The target is a bacterial protein containing a PIN domain, and the binder is a 126-residue nanobody. The site combines a hydrophobic patch, a loop rich in basic residues and a helical face.

Target sequence: MPRVTFDTNIFIARKRAKLPDSFYLSVVVLQELVVGADRDTTVKELYRVKKIYEKADRLLVPDAEDWWLAGKVINSMQRGLKSQKGGVTPKLSTDQKHRITHDVLIARTAKRAGVTVITDNLRDFEAIQRFCNVRFVSGDEYFGNES

Starting nanobody: EVQLVESGGGLVQPGGSLRLSCAASGRTSSIKAMAWYRQAPGKGRELVAGIFPDGSTFYADSVKGRFTISRDNAKNTLYLQMNSLRPEDTAVYYCAAAANIFDFVLDRDDEGNIYWGQGTLVTVSS

Predicted complex (target, then binder):
């Protein structure tokens, strides 16, 4: 069984990619899939998927330390944005903070399980590498040159 | 390439039973999840039951307790035992196969992630 987990956009944007028969599932990614579901039946089936991955011990779930680190990463990134003189400091938007939080939670849970993250958001995972040294690769690299 | 051939459909009275079969051939080693879908006249195709690589199963609410999915890996054959049939079960039943359950749940069929059979008609009427 491959020790990989997929970012949400792999499921949604790479419809031609042949998913392996088994992998690790981030509960953060699962939550994003539920949010994007447009039918009650899809939500019910995703709940069934959650139960299956829980039973198989392949559901990646954040703990308190993962949430704590997400806050530290956001704090560090905002302090790094303080490059302007004159007292005005840019801040991360609410959407940016949510994205960073999700990415940190995915990275932390994958690192703890010895699992590689497959993602097309390479710059986002590069940005958090010094806080969580998770292995990650692009969809192109993982699936090969999709023909 | 995977080929799926359904059989076992027919006419049956309400309350009756039928057993559908789906024989898989070709590159069947790439198939890890299988499912039955159905399509009633004028309606979209809907998931009826599925079976995962670990042998776990799931069912649509409308058939739970009446239908049983099973798989014989030695024969590469998927089964659907349909009991207590109702007129609303009338549909063309399709066998489906994919490498992963997310292909079914997220409807990732746009690029041929799901292999389909030709269908077998089930009619439930007096």

Numbering is sequential along each chain and follows no antibody scheme. The nanobody's CDR3 loop lies against the target loop around K15, R16 and K18 and covers the patch around target F11, F23 and L33. Its CDR2 loop meets the helical face at target E45, R48 and I52. All structures and binding effects described here come from computation, not experiment. Each mutant is built on the current lead, initially the starting nanobody, and compared with it.

The first mutation, T57->V, alters a CDR2 residue that has no steady contact with the target. Applied to this binder, it yields a tighter predicted binder and becomes the current lead. V57 makes no steady contact either, although binder N100 now rests against target D21. The effect may be indirect, since the contacts at position 57 do not explain it.

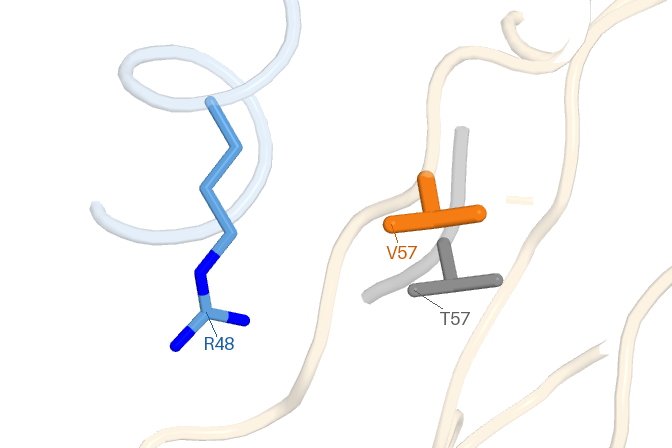
T57->V near target R48, with the old side chain gray, the new one orange and target residues blue. These views use one predicted model apiece and draw its polar contacts as dashes; some don't hold up in repeat predictions, and the text doesn't count them.

The mutations V105->H and D107->Y come together in CDR3, where V105 sits against target E45 and L46 and D107 has no lasting contact. Predicted binding after the pair is far weaker, and the lead is unchanged. The mutant cannot be placed reliably on the target. A larger, polar histidine may fit poorly in the valine's place, but either mutation could be responsible.

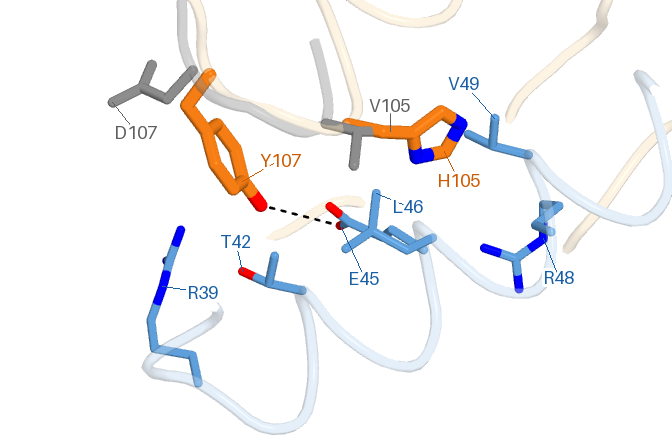
V105->H and D107->Y, with target residues including T42, E45, L46 and V49.

S30->D adds a negative charge at a CDR1 position that does not consistently touch the target. Afterward, the binder is expected to hold on about as tightly as the current lead does, and the mutation is not kept. D30 finds no steady partner, which probably explains why the charge makes little difference.

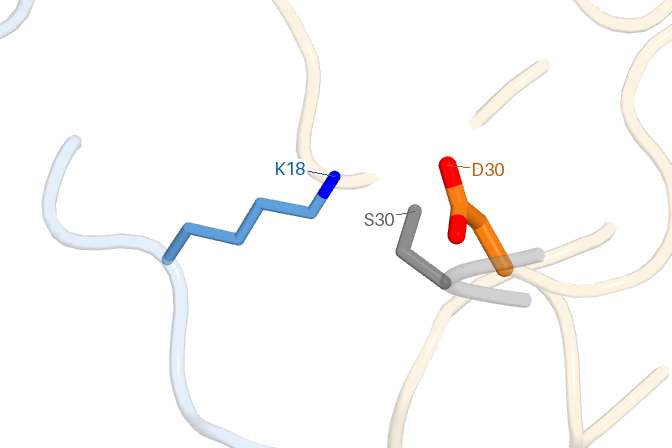
S30->D, shown with target K18.

E111->W replaces a CDR3 glutamate that lies against target R16 and forms a salt bridge with it. In this mutant, computed binding is diminished, so E111 stays. No dependable bound structure emerges. The lost charge pair, the bulk of the indole ring or both could account for the decline.

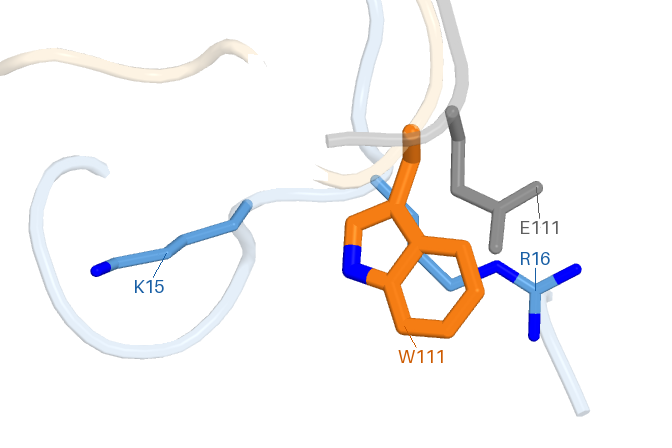
E111->W beside target K15 and R16.

N113->E changes a CDR3 asparagine that hydrogen-bonds to target K18 and to the backbone of target K15. The mutation appears to impair modelled binding severely and is dropped. The binder's position becomes uncertain. An acid might seem suited to this basic loop, but glutamate is longer than asparagine and lacks its hydrogen-bond donor, so it probably cannot reproduce the same bonds.

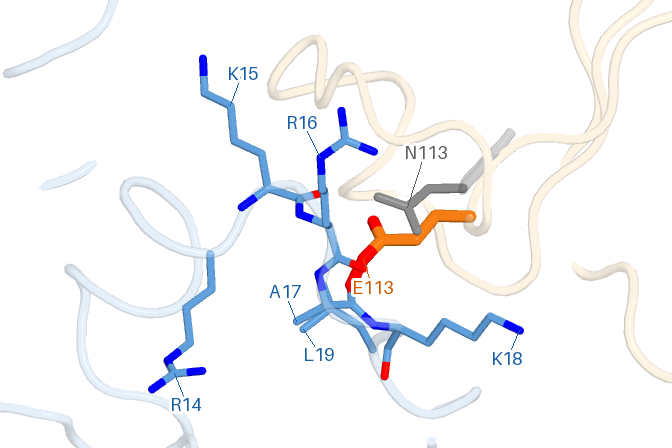
N113->E with the target loop from R14 to L19.

F52->L and F58->L shrink two CDR2 side chains. In the current lead, binder F52 leans on target I52, and binder F58 on target R48. Together the mutations yield a much tighter predicted binder, and both join V57 in the lead. L58 keeps the contact with R48, while L52 only grazes I52. Binder N100 trades its packing against target D21 for a hydrogen bond to that residue's backbone. Smaller hydrophobic side chains may let the nanobody seat itself better, although neither leucine can be credited alone.

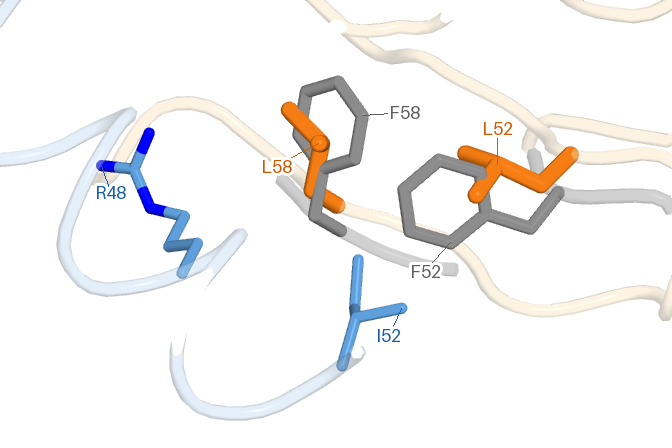
F52->L and F58->L with target R48 and I52.

E111->Q removes the charge from the binder glutamate, which now touches target K15 and R16 and retains its salt bridge to R16. Predicted binding is about the same, and the lead keeps E111. Q111 still rests on R16, and binder L52 and L58 gain packing against target I52. The salt bridge thus seems dispensable, which suggests that tryptophan's earlier cost came more from size or shape than from lost charge.

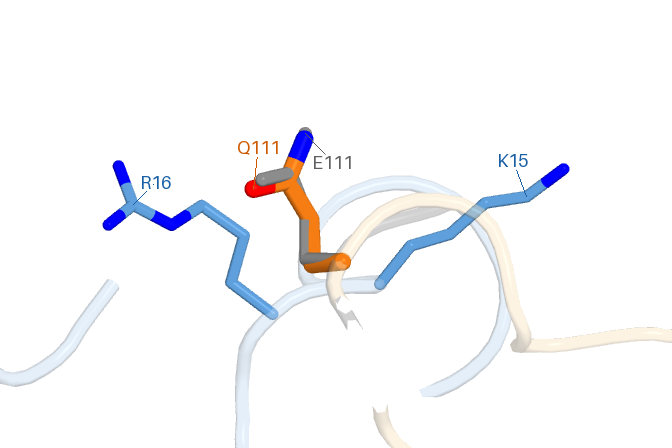
E111->Q beside target K15 and R16.

R108->E reverses the charge of a CDR3 arginine that hydrogen-bonds to the backbone of target F11, R14 and A17 and lies along target K15 and L19. The binder is then predicted to hold on far more loosely than the current lead does, and the mutant is set aside. It has no well-defined placement. Arginine can donate hydrogen bonds to several backbone carbonyls at once, whereas glutamate would probably be repelled by them, despite the basic side chains nearby.

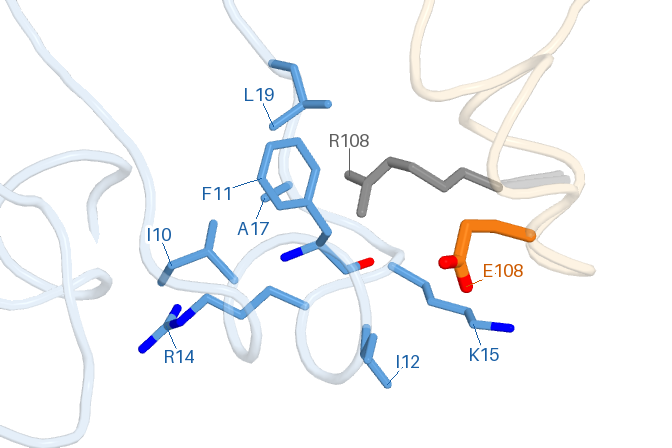
R108->E laid onto the earlier design's pose, with target residues including F11, R14, K15, A17 and L19.

L106->I and R108->Y alter that same arginine along with a binder leucine that nestles against target F11 and L33. In this double mutant, computed binding is greatly diminished, and neither mutation is kept. Its contacts cannot be assigned with confidence. Tyrosine is unlikely to replace the arginine's hydrogen bonds, and isoleucine's different branching may also disturb the packing.

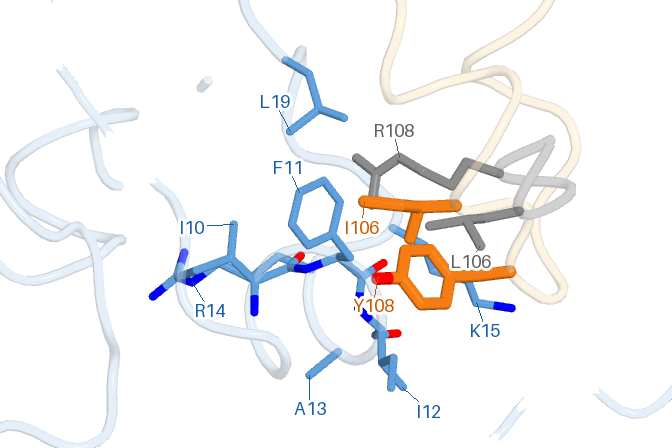
L106->I and R108->Y superimposed on the earlier design's pose, with target residues including F11, R14, K15 and L19.

L58->Y and R108->K put a ring at the binder position touching target R48 and a lysine at the one bonded to the target backbone. The pair appears to impair predicted binding sharply, leaving the lead as it is. No reliable complex is obtained. Lysine keeps the charge but lacks arginine's flat array of donors, so charge alone may be insufficient, though the tyrosine could also contribute.

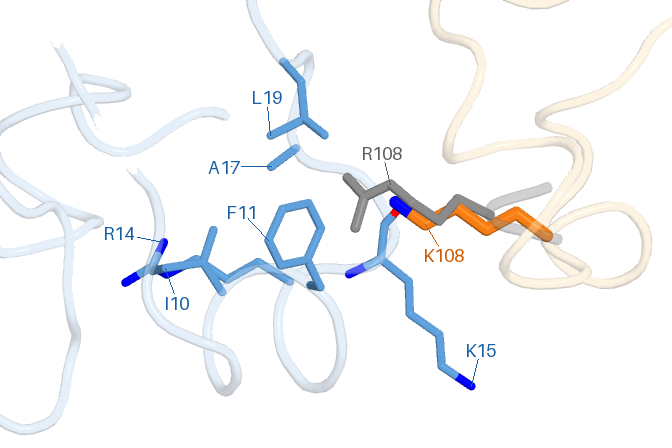
R108->K with target I10, F11, R14, K15, A17 and L19.

N100->V and F102->W both fall in CDR3. N100 touches target L19 and F23 and hydrogen-bonds to the backbone of target P20 and D21, while F102 sits among target F11, F23, L25, V49 and Y53. These mutations yield a far looser predicted binder and are discarded. How the mutant would sit is unclear. Valine cannot form side-chain hydrogen bonds and tryptophan may overfill the pocket, but the two effects cannot be separated here.

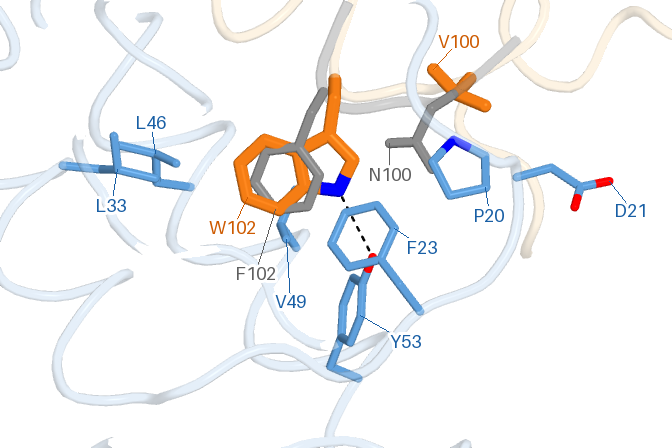
N100->V and F102->W, with target residues including P20, D21, F23, V49 and Y53.

P53->A replaces a CDR2 proline that has no persistent target contact. Modelled binding after this mutation is stronger, and A53 enters the current lead. The alanine only brushes target D21, but neighboring binder L52 now settles against target I52. Releasing proline's constraint on the backbone may let CDR2 adjust to the helix.

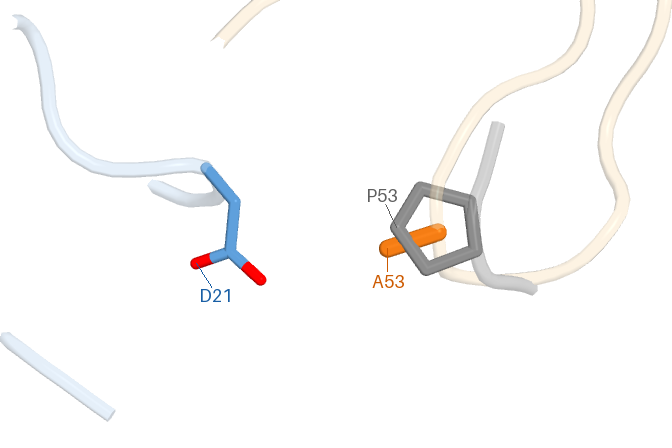
P53->A, shown with target D21.

F102->L puts a smaller side chain in place of the binder ring surrounded by target F11, F23, L25, V49 and Y53. The binder is expected to hold on more loosely than the current lead does, so F102 remains. L102 reaches F11, F23 and V49 but loses L25 and Y53. Leucine suits the hydrophobic surroundings but probably leaves the pocket partly empty.

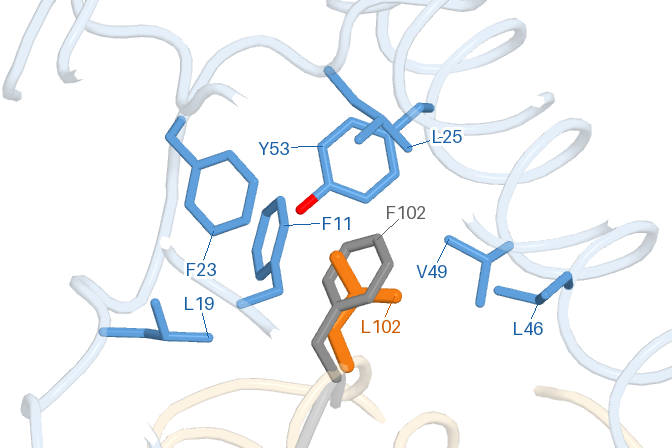
F102->L among target residues including F11, F23, L25, V49 and Y53.

Y59->A trims a CDR2 residue whose backbone hydrogen-bonds to target R48. In this mutant, predicted binding is diminished, and the tyrosine is retained. A59 makes the same backbone bond, so the contacts do not explain the loss. The ring may help support the nanobody's own structure.

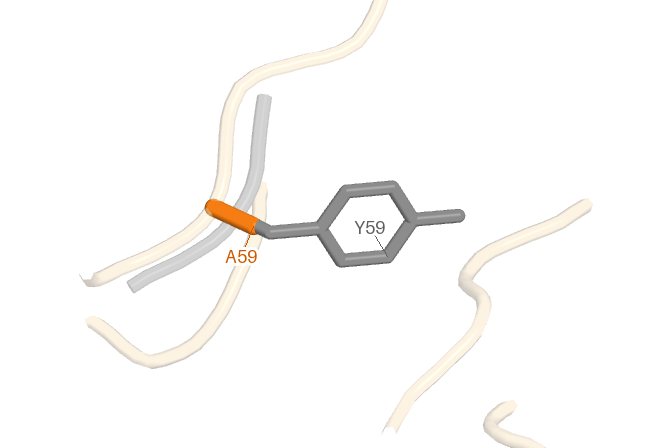
Y59->A, with no target residue close enough to be drawn.

S56->M lengthens a small CDR2 residue that abuts target I52. The mutation appears to impair computed binding greatly and is not adopted. M56 touches both I52 and K55 of the target, so an added contact need not be a gain. The longer side chain may crowd CDR2 against the helix.

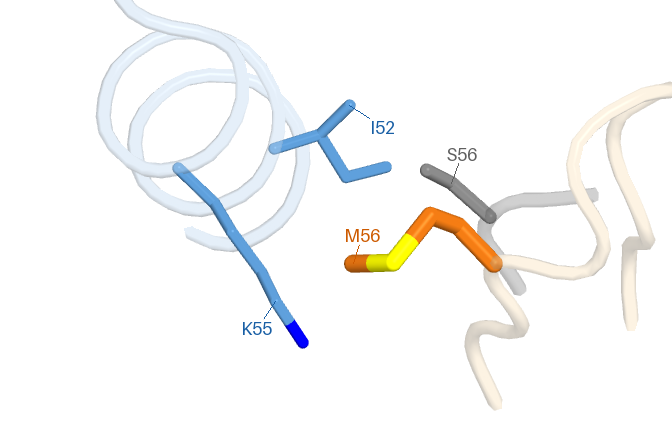
S56->M with target I52 and K55.

The best design overall carries T57->V, F52->L, F58->L and P53->A, all in CDR2. It is predicted to bind far better than the starting nanobody, and its interface is modelled with confidence.

Final nanobody: EVQLVESGGGLVQPGGSLRLSCAASGRTSSIKAMAWYRQAPGKGRELVAGILADGSVLYADSVKGRFTISRDNAKNTLYLQMNSLRPEDTAVYYCAAAANIFDFVLDRDDEGNIYWGQGTLVTVSS

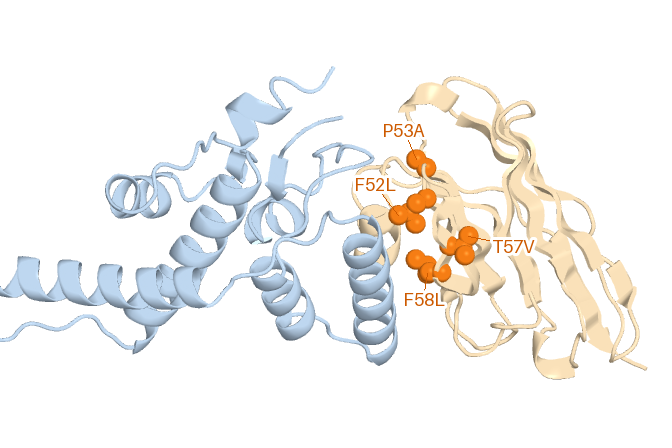
The whole final complex, with the target pale blue, the binder pale orange and the side chains that differ from the start as orange spheres.

Against this target, the predictions favor a CDR3 that fills the hydrophobic patch and hydrogen-bonds to the adjoining backbone. Binder position 102 does better with phenylalanine than with leucine, and V105 and L106 supply further aliphatic packing. Binder R108, N113 and N100 provide the bonds to the target backbone. Every mutant lacking R108 fares far worse, while the evidence for positions 100, 105 and 106 comes only from double mutants. Glutamate at 108 or 113 is disfavored despite the target's basic loop, and position 111 accepts glutamate or glutamine but does worse with tryptophan.

Facing target R48 and I52, the predictions favor modest side chains in the binder's CDR2: leucines together at 52 and 58, alanine at 53, and serine over the longer methionine at 56. They also favor V57 and Y59, even though neither side chain makes a steady contact with the target.